Biochemist: The target is a helicase associated domain-containing protein from Streptomyces, possibly just one domain of it, and the binder is a nanobody.

The target sequence is MRAGRGADTEGGLPIGKDALGSWVKRQCTLYTSLHPDQQHLLAAIGITLEAAQARVGPRDSRRRTTTPRFETDVAHARSYAAQHGHLASHAGEEHEGFPIGRWLAEHRQRARKTMGTSPQARVLASLDPWWNPPWPMRWQYAYHHARTHPDAPRAARWITAQRRAGPLLHPDQQQLLADIGISVGRLSFQRGPSCSL

The starting nanobody is QVQLQESGGGLVQAGGSLRLSCAASGRTSDDDLMGWFRQAPGTEREFVAAIYGISGSSYYADSVKGRFTISIDKAKNTVYLQMNSLKPEDTAVYYCAAIVEDPYGDYYLYWGQGTQVTVSS

What is the site like?

Structural biologist: It spans helices and loops, mixing arginines with nonpolar patches around target P134 to P136 and L168. The structures and outcomes here are all computed, not measured in an assay. Numbering runs sequentially along each chain, without an antibody scheme. Each design is compared with the best so far, the template.

Biochemist: Is Y52L, in the nanobody's CDR2, predicted to be deleterious to binding?

Structural biologist: Yes, severely. Y52 rests against target W135 and P136 and hydrogen-bonds to target Q173. Leucine is hydrophobic but has neither ring nor hydroxyl, and no reliable complex emerges.

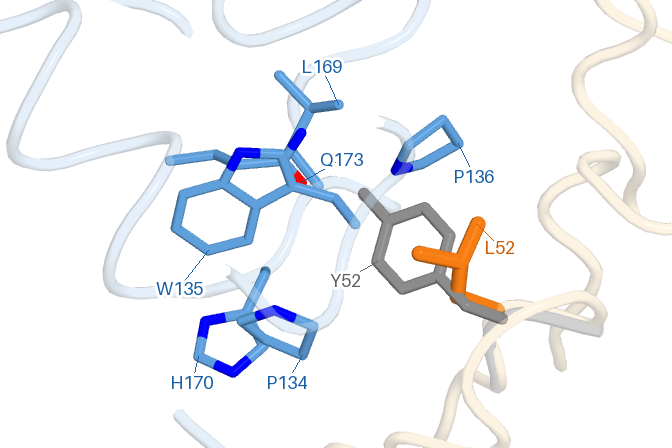
Y52L is overlaid on the template's pose near target W135, P136 and Q173, with the old side chain gray, the new one orange and target residues blue. These views use one predicted model apiece and draw its polar contacts as dashes; the text goes by what most predictions agree on, which may be fewer bonds.

Biochemist: Does D106S, in CDR3, show enhanced predicted affinity over the template?

Structural biologist: No, greatly diminished. D106 forms a salt bridge with target R157, which uncharged serine cannot do. The nanobody's placement becomes uncertain, suggesting that this charge helps anchor the loop.

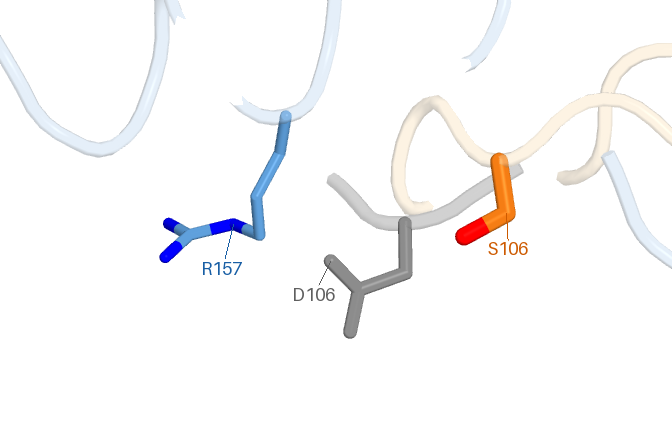
D106S is shown with target R157.

Biochemist: Would Y52W leave modelled binding unaffected?

Structural biologist: No, it would drop sharply, with no dependable pose. Tryptophan is aromatic, but its larger ring may not fit against target W135 and P136, and it lacks tyrosine's hydroxyl for target Q173.

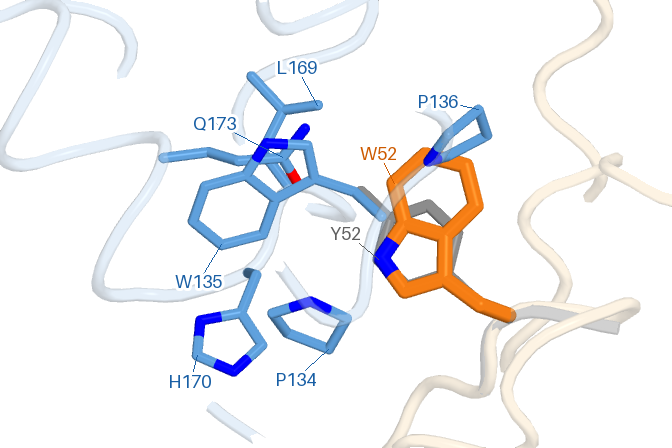
Y52W is laid onto the template's pose beside target W135, P136 and Q173.

Biochemist: Is Y52F expected to harm binding?

Structural biologist: Yes, badly, and the complex cannot be placed with confidence. Phenylalanine keeps the ring and removes only the hydroxyl, so the hydrogen bond to target Q173 is probably a key part of what tyrosine supplies.

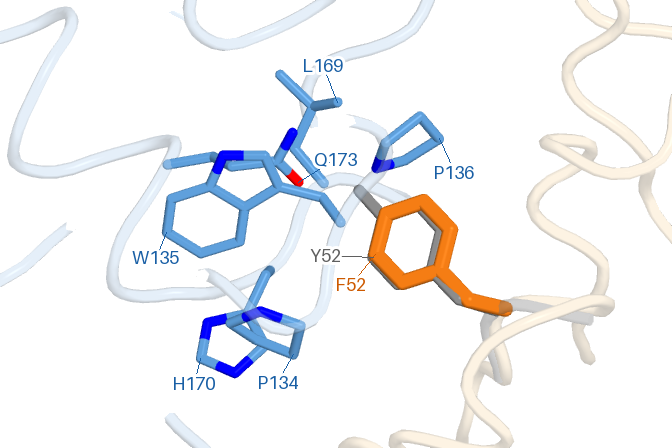
Y52F is superimposed on the template's pose near target W135, P136 and Q173.

Biochemist: Does Y52D enhance the computed affinity?

Structural biologist: No, it is much diminished, and no trustworthy pose remains. Aspartate can accept hydrogen bonds, but it is probably too short to reach target Q173 and too polar to replace a ring against target W135 and P136.

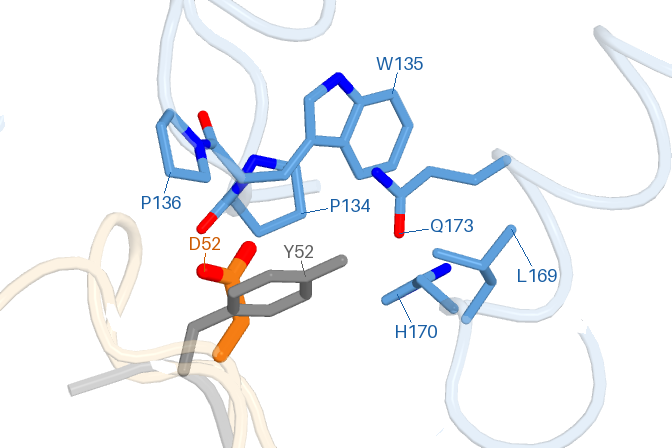
Y52D is overlaid on the template's pose among target W135, P136 and Q173.

Biochemist: Is it true that S55T and Y107G together would leave predicted binding unaffected?

Structural biologist: No, it would rise, and this design becomes the template. In CDR2, T55 keeps serine's hydrogen bond to the target P134 backbone and adds packing against that proline. In CDR3, G107 gives up tyrosine's contact with target A161 but keeps the bond from its own backbone to target R164.

The pose shifts: binder I54 meets target P136, while binder Y59 and E101 stop packing against target L168 and R138, respectively. Threonine's extra methyl or glycine's flexibility could help, but neither mutation can take the credit alone.

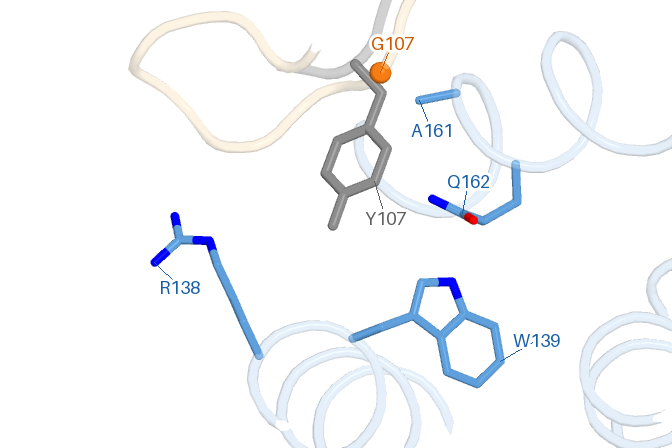
Y107G is shown with target R138, W139, A161 and Q162.

Biochemist: Is Y52R deleterious to modelled binding on this template?

Structural biologist: Yes, strongly. Here Y52 lies against target H170 as well as W135 and P136, and still bonds to target Q173. Arginine yields no credible complex; its flexible, charged side chain presumably cannot reproduce that geometry.

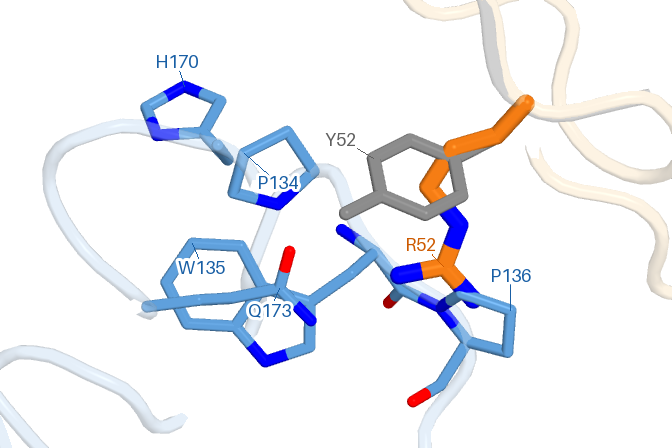
Y52R is laid onto the template's pose near target W135, P136, H170 and Q173.

Biochemist: Does S57D, in CDR2, show higher predicted affinity?

Structural biologist: No, lower. S57 both touches target P134 and hydrogen-bonds to its backbone, whereas aspartate keeps only the packing. A proline's backbone carbonyl needs a donor, and replacing a hydroxyl with a carboxylate removes one, which likely explains the loss.

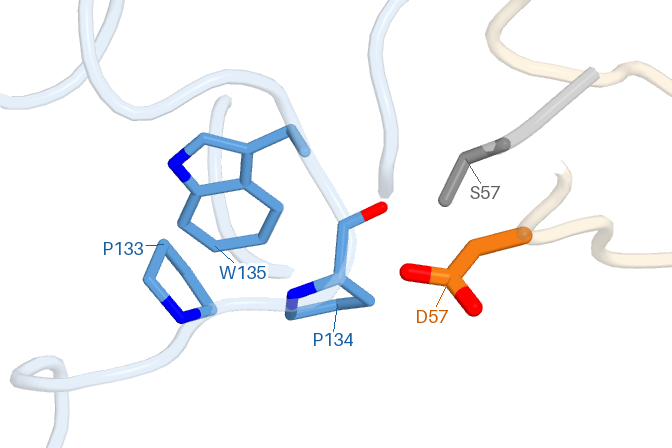
S57D appears beside target P133, P134 and W135.

Biochemist: Would A50S, also in CDR2, leave computed binding unchanged?

Structural biologist: No, it would drop. A50 only grazes target L168, and serine gains a hydrogen bond to that residue's backbone. But the nanobody moves, and its Y59 loses bonds to the backbone of target L168 and H170, plus packing against target L169. Binder R45 and W111 pick up target F189, apparently too little to compensate.

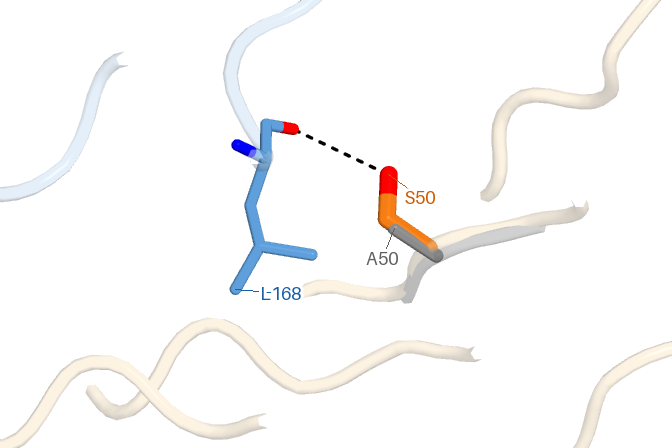
A50S is shown near target L168, with the old binder laid onto the new pose.

Biochemist: Is Y108D, in CDR3, predicted to be deleterious?

Structural biologist: No, it is advantageous and is carried forward. Tyrosine leans against target R164, while aspartate forms a salt bridge with it. A complementary charge seems to suit this arginine better than an aromatic ring does.

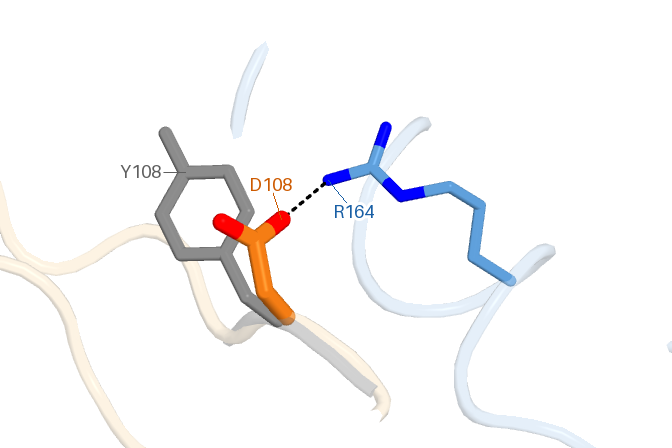
Y108D is shown beside target R164, with the old binder overlaid on the new pose.

Biochemist: Does I99H, in the same loop, show enhanced modelled affinity?

Structural biologist: Yes, greatly enhanced, and it joins the template. Isoleucine contacts target A165 and L168. Histidine sits against target A161 and A165 and hydrogen-bonds to the A161 backbone, which a hydrocarbon side chain cannot do.

The pose adjusts too. Binder E101 bonds to target Q162, the binder P103 backbone bonds to target R154, and binder D106 takes over the salt bridge to target R164 from D108. Binder L109 leaves target L168. The gain may reflect this whole rearrangement as well as histidine's own bond.

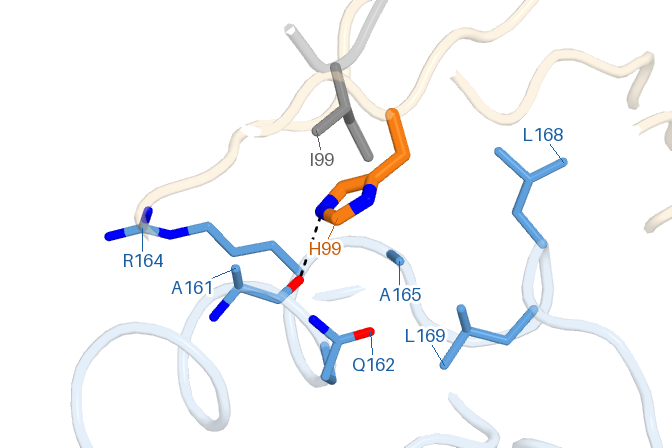
I99H is shown among target A161, Q162, R164, A165 and L168.

Biochemist: Is it true that D108G would leave predicted binding unaffected?

Structural biologist: No, it would fall steeply. In this template, D108 lies against target R191 and forms a salt bridge with it, while glycine makes no lasting contact. The pose changes, separating binder P103 from target R154 and binder L109 from target R164. The aspartate appears to hold the loop in place through its new partner.

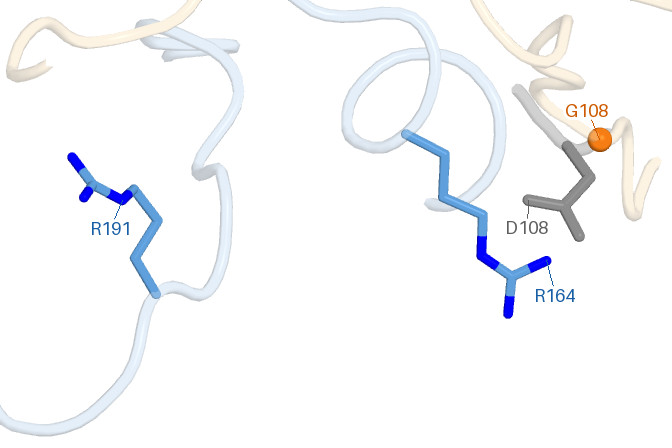
D108G is shown with target R164 and R191.

Biochemist: Is G35D, in CDR1, expected to be deleterious to binding?

Structural biologist: Yes, highly. G35 just brushes target L168, and with aspartate there is no convincing pose. The mutation probably forces bulk and charge next to a leucine that binder L33, F37 and F47 already surround.

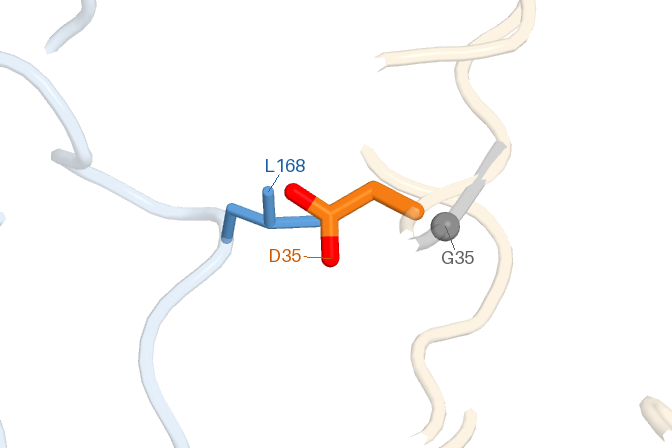
G35D is superimposed on the template's pose beside target L168.

Biochemist: Do T55L and S57P together enhance computed affinity?

Structural biologist: No, they diminish it greatly. Both hydrogen bonds to the target P134 backbone disappear along with the hydroxyls. L55 has no stable contact, although P57 rests against target P134, W135 and P136. In the altered pose, binder L109 regains target L168, but binder D31 and I54 lose packing with target P136, as does binder Y52 with target Q173. The two mutations' shares of the damage cannot be separated.

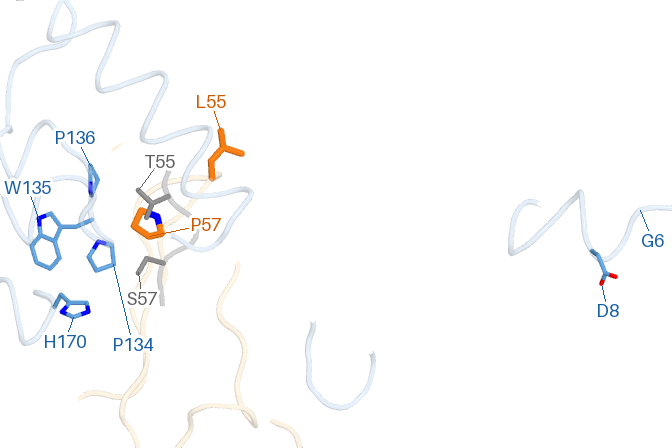
T55L and S57P are shown with target residues including P134, W135 and P136.

Biochemist: Would Y104R, in CDR3, leave modelled binding unaffected?

Structural biologist: Yes, essentially unaffected, so the template keeps tyrosine. Either residue hydrogen-bonds to target R157 through its own backbone, which plausibly explains why such a different side chain is tolerated.

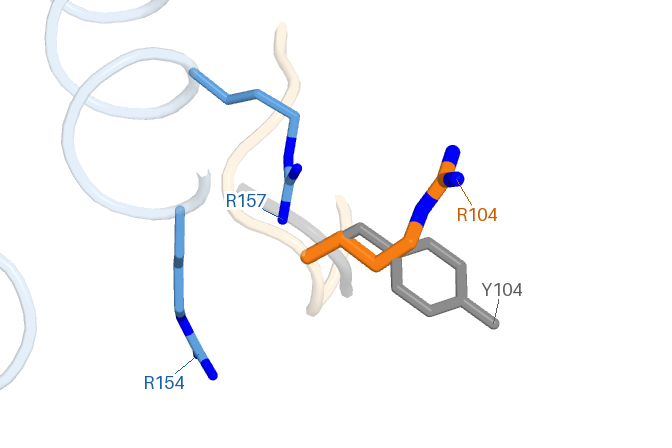
Y104R appears with target R154 and R157.

Biochemist: Is G107N predicted to hurt binding?

Structural biologist: Yes, severely. Glycine's backbone bond to target R164 goes, and asparagine finds no steady partner. As the pose moves, binder H99 and P103 lose their hydrogen bonds to target A161 and R154, and binder F37 leaves target L187. The loop's present shape may depend on glycine's small size or backbone freedom.

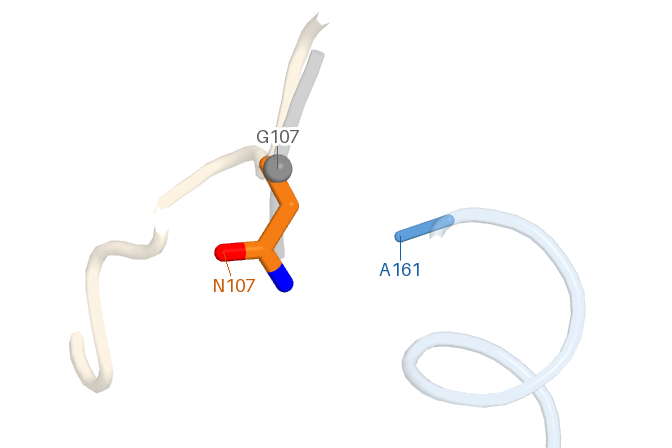
G107N is shown near target A161, with the old binder laid onto the new pose.

Biochemist: Does S57E show enhanced predicted affinity over the template?

Structural biologist: No, much diminished. Like aspartate, glutamate still touches target P134 but loses serine's bond to its backbone, again pointing to a need for a donor. Binder F37, F47 and P103 also lose contact with target L187, L168 and R154, respectively; the local change does not readily explain those distant losses.

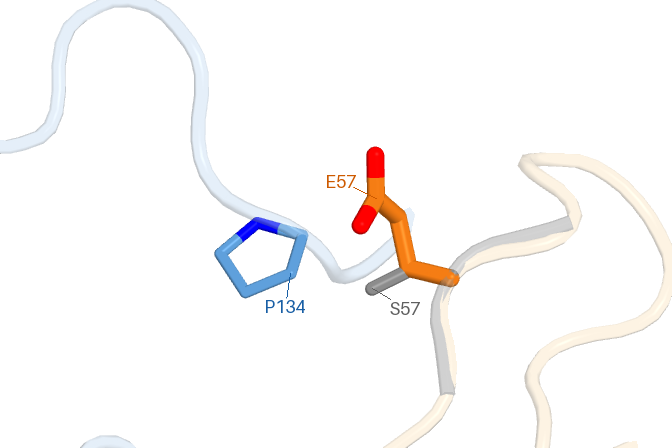
S57E is shown beside target P134, with the old binder overlaid on the new pose.

Biochemist: Which design is best overall?

Structural biologist: The one carrying S55T, I99H, Y107G and Y108D. It is predicted to bind far better than the starting nanobody, and its interface is modelled with confidence.

Its sequence is QVQLQESGGGLVQAGGSLRLSCAASGRTSDDDLMGWFRQAPGTEREFVAAIYGITGSSYYADSVKGRFTISIDKAKNTVYLQMNSLKPEDTAVYYCAAHVEDPYGDGDLYWGQGTQVTVSS

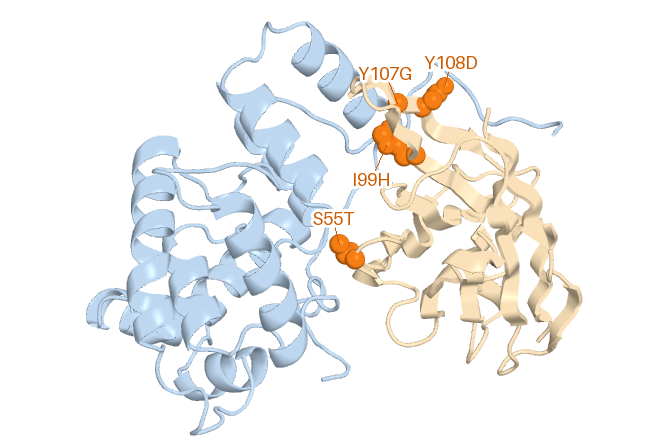
The final complex is shown with the target pale blue, the binder pale orange and side chains that differ from the start as orange spheres.

Biochemist: So what does this target want from a binder?

Structural biologist: In CDR2, the predictions favor tyrosine at 52, with its ring against target W135 and P136 and its hydroxyl at target Q173. They also favor small hydroxyl side chains, T55 and S57, directed at the target P134 backbone. Binder L33, F37 and F47 give target L168 a hydrophobic cover, and binder Y59 bonds to the backbone there, though no mutation tests those positions directly.

In CDR3, they favor histidine at 99 for the target A161 backbone, glycine at 107, and acidic residues facing arginines: binder D106 with target R164, and binder D108 with target R191. Binder E101 and CDR1's D31, both untested, pair similarly with target R138. Position 104 makes its contact through the backbone and accepts either tyrosine or arginine.

The predictions disfavor replacing binder Y52, even with phenylalanine, removing the charge at 106 or 108, and putting asparagine at 107. Despite the target's arginines, acids fare poorly at 35 and 57, where they meet a leucine or a proline instead. And a new hydrogen bond, as with serine at 50, can be a poor trade when established contacts are lost with it.